Student: The target is a thioredoxin family protein from Alcaligenaceae: MLIQNPSHHASTIANKLHDPDVWLVACYCAQWCGTCKEYFDAFKELSHRFPKHLFVWVDIEDDPELLDDIDIENFPTLLIQIEGKNHFFGTMLPYISHLERILQSIRPTDPARPDGPAAFTRLIQQA

Our starting antibody Fv is: VH: EVKLQESGPSLVKPSQTLSLTCSVTGDSIENMMLSWIRQFPGNRLEYMGFVDSLGRASYNPSLKSRISITRDTSKNQYYLDLNSVTTEDTAVYYCANAMGKYWGQGTTVTVSS VL: DIELTQSPATLSVTPGNSVSISCRASQSLEGFSRRGSIFWYQQKSHESPRLLIKYRKILASGIPSRFSGSGSGTDFTLSINSVETEDLAVYFCQQRHKSLVTFGGGTKLEIK

Computed backbone of the complex, before any changes:
Amino acid sequence: MLIQNPSHHASTIANKLHDPDVWLVACYCAQWCGTCKEYFDAFKELSHRFPKHLFVWVDIEDDPELLDDIDIENFPTLLIQIEGKNHFFGTMLPYISHLERILQSIRPTDPARPDGPAAFTRLIQQA
Amino acid sequence: EVKLQESGPSLVKPSQTLSLTCSVTGDSIENMMLSWIRQFPGNRLEYMGFVDSLGRASYNPSLKSRISITRDTSKNQYYLDLNSVTTEDTAVYYCANAMGKYWGQGTTVTVSS
Amino acid sequence: DIELTQSPATLSVTPGNSVSISCRASQSLEGFSRRGSIFWYQQKSHESPRLLIKYRKILASGIPSRFSGSGSGTDFTLSINSVETEDLAVYFCQQRHKSLVTFGGGTKLEIK
């Protein structure tokens, strides 16, 4: 499932992420970046291959509050949260196979990462 | 900490090519986005061009026929070439990351006979 | 191309007072994002520009809370609450959507 304009879908996002088996897969990008336009199509296609998970496209110019207090300097920047805890946060080259490989390698029992934004459900409630 | 530093000649003759280097330390440029910006006498800022994370450049249309922006990821450097310069190209030249958080010190280039 | 017009060109202020700097776009920025993307920079004498405000209203890292940004559409404002002497600088707005990044002409803030 892919959501654009996440600030308009806060209750849908919260309901989906209530299930601990549903992972958040968020991509931070900007409309003015040509790389982002190309990556969006691949990101959308990938979301169909992981129908259990919630994919969210965040345009940083529309929803800057969803960055928390983090500086995002390069695109695409990916966030994967499981039960509100960060399991991946970082910039990657715009090759969708890299994101797919990460999604296939993460184990929900892996230690959460100490860096990155707060739980997405918290940020979207405050937006 | 990411640092940007411009280098190149301070004096270029009319009709020649202005060639500048932006050296990056503190991180790899492999997936970085970078801009070149110049500041004319009198403070006016002009965006010259942008290089995306794949190394693809886009240019200010007013410069498109004379400008080239490239990079070398093995040297962690970006390059600006501006052909056929005139005295109107006299400016301080900056490199900056695309989001504007990091700027070089700027390098002053004078175009004069 | 989107032209940015800043006003006033020069401001003179006593420390402790508040000021506002206007940036007007030649067309609405809402066509590219919901409210438009304006960045604000401070440039002190003999220095490179310093990012103050991102995405219309978000303070850049390390920027004092006396700086704030607001606006939408064509009209954007940088506000400085309780100006301090170190705020002596030229301030620029920037937009970066669609085809060409452009800057405002700058506003010089002078301290009395």

Where do they meet?

Tutor: Every structure and binding outcome here is computed, not measured. H: and L: mark the antibody's heavy and light chains, each numbered sequentially; target residues have no prefix. The site combines hydrophobic patches around W32/F75 and L93 with acidic stretches around E61 and D71/E73.

Student: H:M99 in CDR-H3 rests against W32, E73 and F75. Does H:M99H reduce affinity?

Tutor: Yes, predicted affinity drops sharply. No reliable pose emerges, so I can only infer that a rigid, polar ring fits less well than flexible methionine.

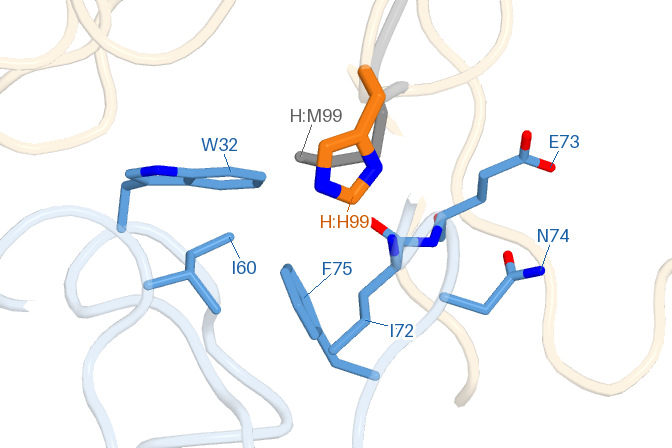
H:M99H near W32, E73 and F75, with the old side chain gray, the new orange and target residues blue. Throughout, dashed lines are the polar contacts of just the one model drawn; the text follows the consensus of the predictions, so the two can differ.

Student: L:S37 in CDR-L1 hydrogen-bonds to E61. What does L:S37Y do to binding?

Tutor: It weakens predicted binding. Tyrosine touches E61 and P64 without that bond, and other light-chain contacts with D62, E65 and W32 disappear. Its bulk may displace neighboring loops.

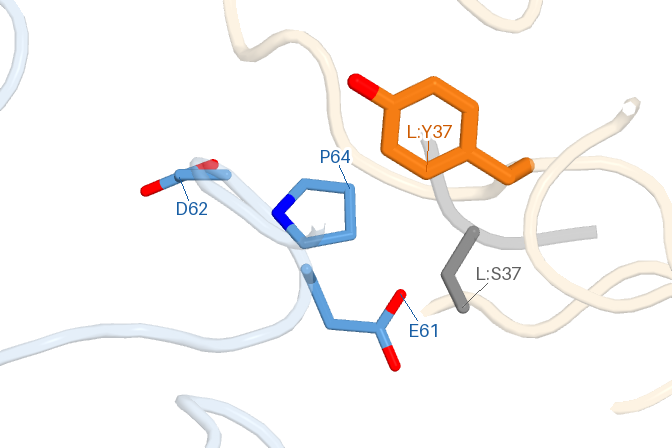
L:S37Y beside E61, D62 and P64.

Student: L:Y55 in CDR-L2 lies against I60, E61 and P64. Does L:Y55L cost us anything?

Tutor: No, modelled binding holds. Leucine covers the same residues, suggesting the ring is dispensable. The starting design remains our baseline.

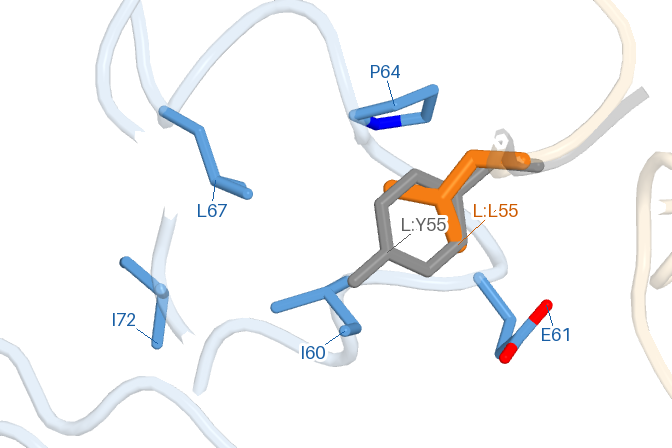
L:Y55L beside I60, E61 and P64.

Student: H:N31 touches T91 and L93, H:M99 sits by W32, and L:F32 grazes Q31. Does H:N31S/H:M99K/L:F32Q reduce affinity?

Tutor: Yes, predicted affinity falls steeply, with no dependable pose. Replacing H:M99 is again suspect, though this round cannot separate the swaps.

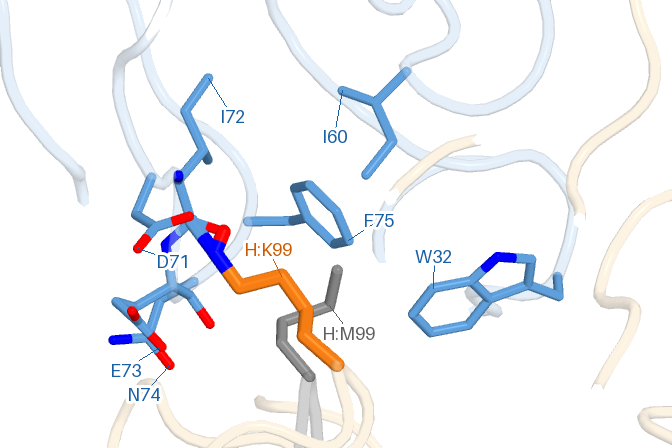
H:M99K among W32, I60, E73 and F75.

Student: What does H:N31Y/L:F32T do, at those same positions near L93 and Q31?

Tutor: It strengthens predicted binding and becomes the baseline. H:Y31 adds contact with M92, L:T32 hydrogen-bonds to N5, D62 and, through its backbone, H8, and L:R96 gains a salt bridge to E61. Either swap could be responsible.

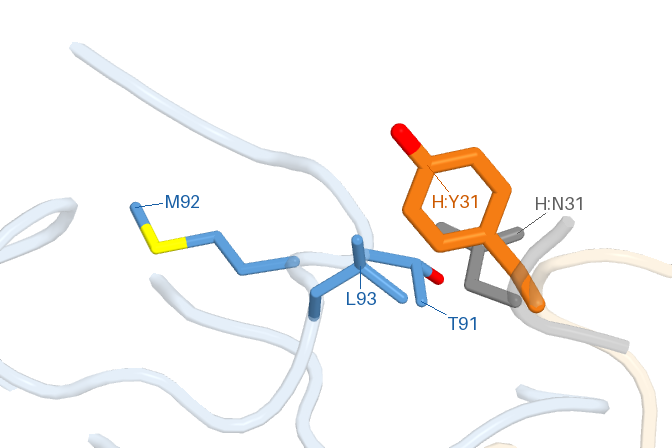
H:N31Y beside T91, M92 and L93.

Student: L:K57 in CDR-L2 forms a salt bridge with E65. Does L:K57S cost us anything?

Tutor: No cost is predicted. Serine has no lasting target contact, so that bridge probably contributes little. The baseline stays.

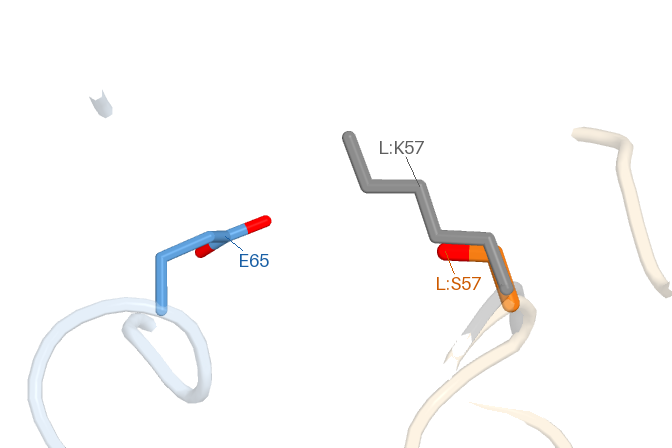
L:K57S near E65.

Student: H:Y31 covers T91 through L93, L:T32 bonds to N5, H8 and D62, and L:R56 has no regular partner. Does H:Y31N/L:T32F/L:R56K reduce affinity?

Tutor: Yes, computed affinity decreases greatly. The M92 contact and threonine's bonds vanish, as do the bonds from L:S37 and L:R96 to E61. L:K56 stays unengaged, so undoing the earlier pair is the likelier cause.

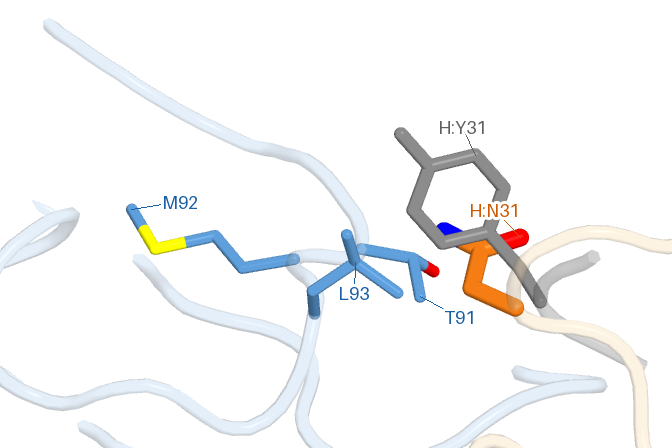
H:Y31N beside T91, M92 and L93.

Student: L:V101 in CDR-L3 makes no consistent target contact. What does L:V101L do?

Tutor: It strengthens modelled binding and joins the baseline. Leucine, one carbon longer, reaches W32 and probably buries more of its ring while other contacts persist.

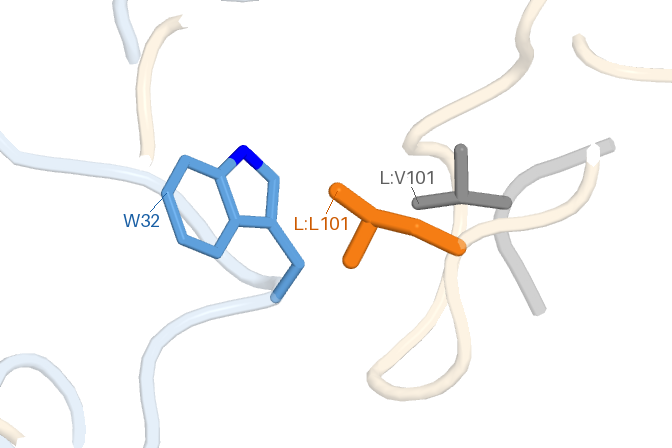
L:V101L beside W32.

Student: L:I58 skims P64 and D69, while L:R96 touches W32 and pairs with E61. Does L:I58M/L:R96E cost us anything?

Tutor: Yes, much of the predicted binding is lost. L:M58 meets P64, and L:E96 keeps W32 but loses E61, plausibly through charge repulsion. The backbone bond from H:M33 to N74 also goes.

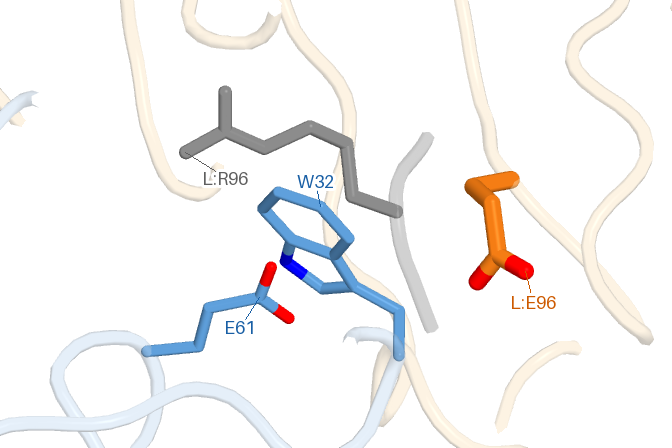
L:R96E near W32 and E61.

Student: In CDR-H2, H:D52 bonds to T35 and H:L54 touches P94 and Y95. Does H:D52E/H:L54I/L:R96L, also replacing E61's partner, reduce affinity?

Tutor: Yes, expected affinity decreases. H:E52 still bonds to T35, but H:I54 loses Y95, L:L96 loses E61, and L:S37's bond to E61 breaks. Poorer packing and poorer polar pairing may both count.

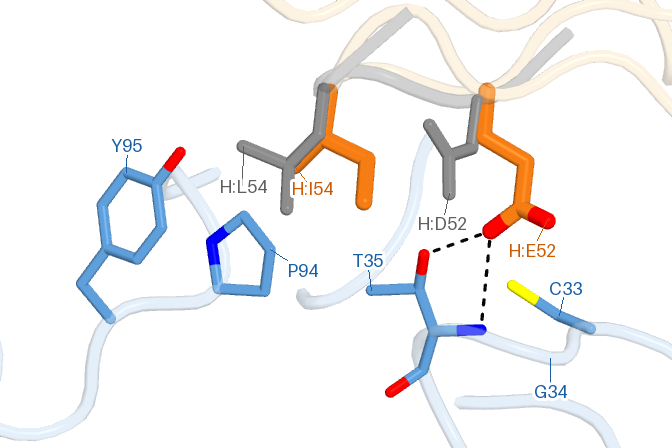
H:D52E/H:L54I near T35, P94 and Y95.

Student: L:S37 and L:R96 both engage E61. What does L:S37Y/L:R96H do?

Tutor: It greatly weakens predicted binding. Tyrosine bonds to the D62 backbone and histidine to E61, but these apparently cannot replace the original pairing. Both designs containing L:Y37 fare poorly.

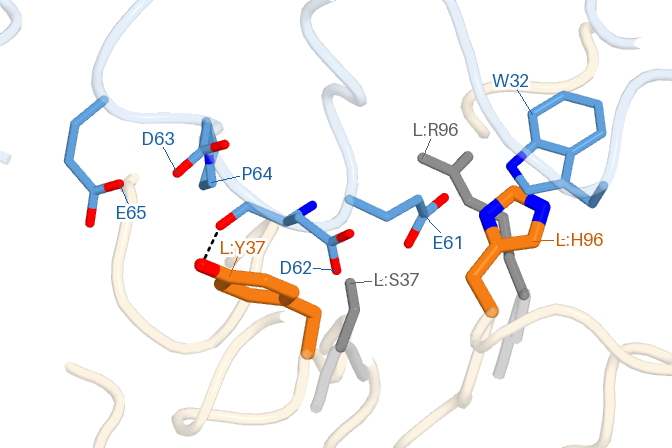
L:S37Y/L:R96H near W32, E61, D62 and P64.

Student: H:M32 brushes N74, while H:R56 bonds to T35 and pairs with E38. Does H:M32F/H:R56K cost us anything?

Tutor: No, computed binding holds, and the baseline stays. Phenylalanine remains peripheral; lysine loses T35 but keeps the E38 bridge, so positive charge may suffice there.

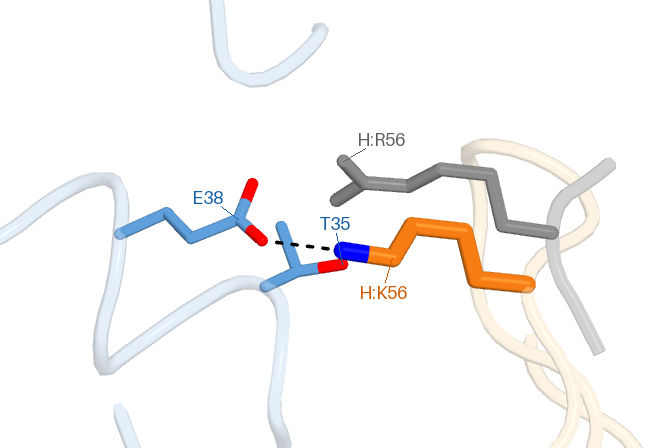
H:R56K near T35 and E38.

Student: H:Y31 covers T91 through L93, H:M33 touches N74 and F75, and H:A98 meets W32. Does H:Y31F/H:M33I/H:A98N reduce affinity?

Tutor: Yes, predicted affinity plunges. Isoleucine loses packing against N74 while keeping the backbone bond, and H:K101 shifts toward E73. Most contacts survive, so they don't explain a drop this large.

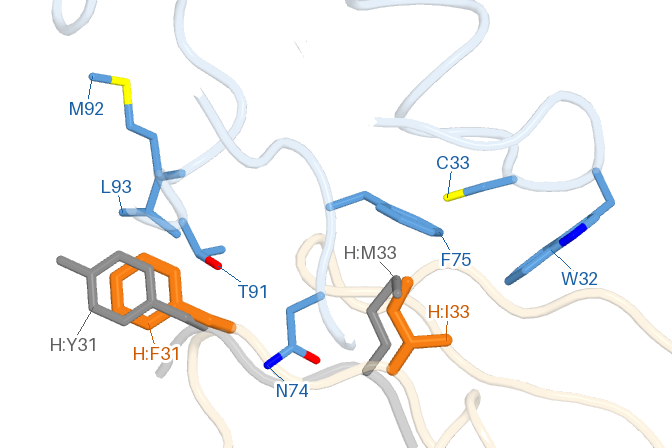
H:Y31F/H:M33I near N74, F75, T91, M92 and L93.

Student: Framework residue L:K54 pairs with D71, and L:H97 grazes Q31. What does L:K54Y/L:H97L do?

Tutor: It severely weakens modelled binding. Both replacements make only glancing contact. L:K54's salt bridge and H:N97's hydrogen bond to E73 disappear, which probably outweighs new bridges elsewhere.

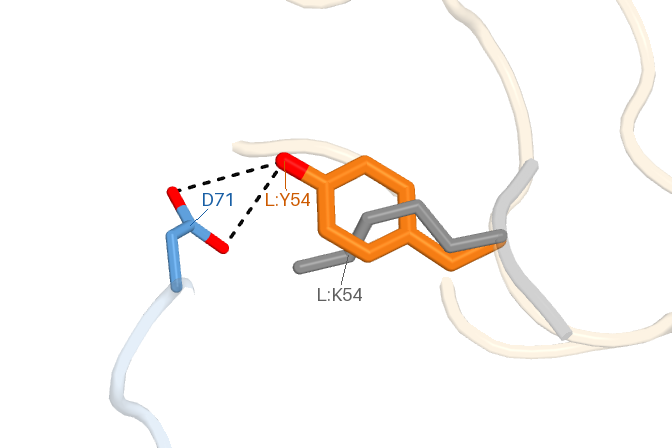
L:K54Y near D71.

Student: Does H:M32F alone, at that faint N74 contact, cost us anything?

Tutor: No, predicted binding holds. Phenylalanine hardly reaches N74 either, which may explain the tolerance. The baseline keeps methionine.

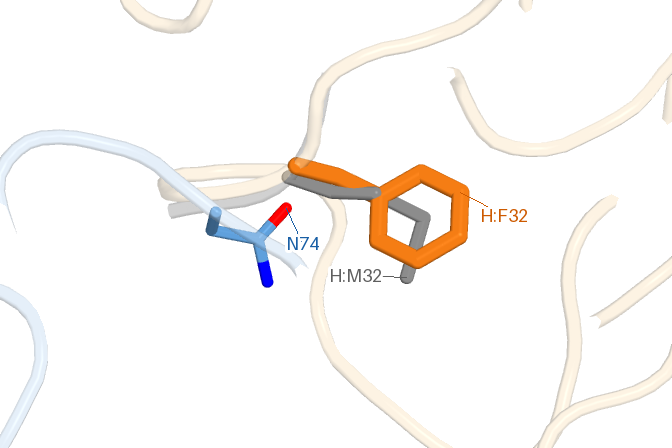
H:M32F near N74.

Student: In the baseline, H:Y31 lies along T91 through L93, L:T32 touches N5, and L:F39 touches E61. Does H:Y31R/L:T32S/L:F39N reduce affinity?

Tutor: No, predicted affinity increases, making this the baseline. Arginine keeps tyrosine's contacts, and serine hydrogen-bonds to N5 and, through its backbone, H8. L:N39 leaves the target, and L:R96 loses its E61 bridge, so that bridge seems dispensable here. The contacts don't single out a cause.

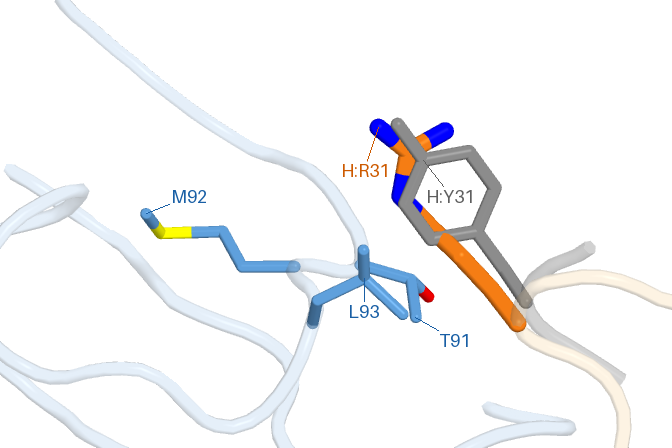
H:Y31R beside T91, M92 and L93.

Student: With L:S32 bonding to N5 and H8, what does L:S32F do?

Tutor: Nothing notable; computed binding holds steady and serine stays. Phenylalanine keeps the backbone bond to H8 and leans on N5 and D62, perhaps trading a hydrogen bond for packing.

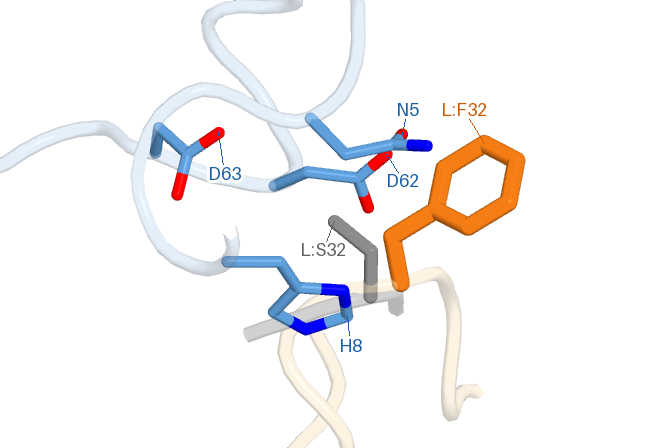
L:S32F near N5, H8 and D62.

Student: Which design comes out best?

Tutor: The one carrying H:N31R/L:F32S/L:F39N/L:V101L, predicted to bind far better than the start: VH: EVKLQESGPSLVKPSQTLSLTCSVTGDSIERMMLSWIRQFPGNRLEYMGFVDSLGRASYNPSLKSRISITRDTSKNQYYLDLNSVTTEDTAVYYCANAMGKYWGQGTTVTVSS VL: DIELTQSPATLSVTPGNSVSISCRASQSLEGSSRRGSINWYQQKSHESPRLLIKYRKILASGIPSRFSGSGSGTDFTLSINSVETEDLAVYFCQQRHKSLLTFGGGTKLEIK

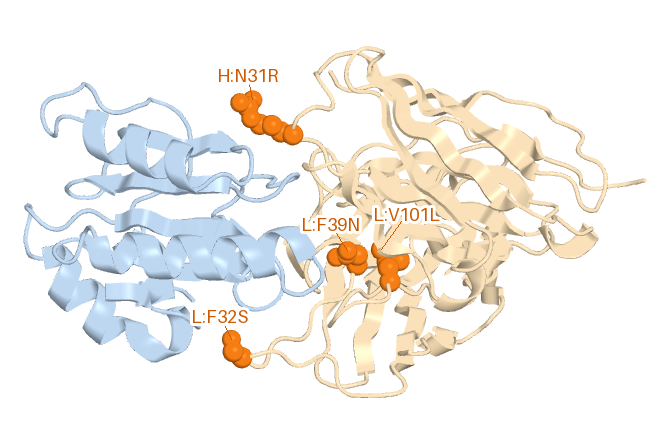
The final complex, with the target pale blue, the binder pale orange and side chains differing from the start as orange spheres.

Student: So what does this target want from a binder?

Tutor: The predictions favor hydrophobic side chains around W32 and F75: H:M99, H:M33, H:F50 and leucine at L:101, the only gain traced to a single swap. Along T91 through Y95, the better designs pair H:L54 with a long side chain, tyrosine or arginine, at H:31.

Facing the acidic surface, they favor small, hydrogen-bonding L:S37 at E61, H:N97 at E73, lysines at L:54 and H:101 for D71, and a positive charge at H:56 for E38. L:32, L:55, L:57 and H:32 tolerate the single swaps tried.

They argue against histidine at H:99 and tyrosine at L:37. With less certainty, because those swaps come in combinations, they also discourage lysine at H:99 and replacing L:K54 or L:R96.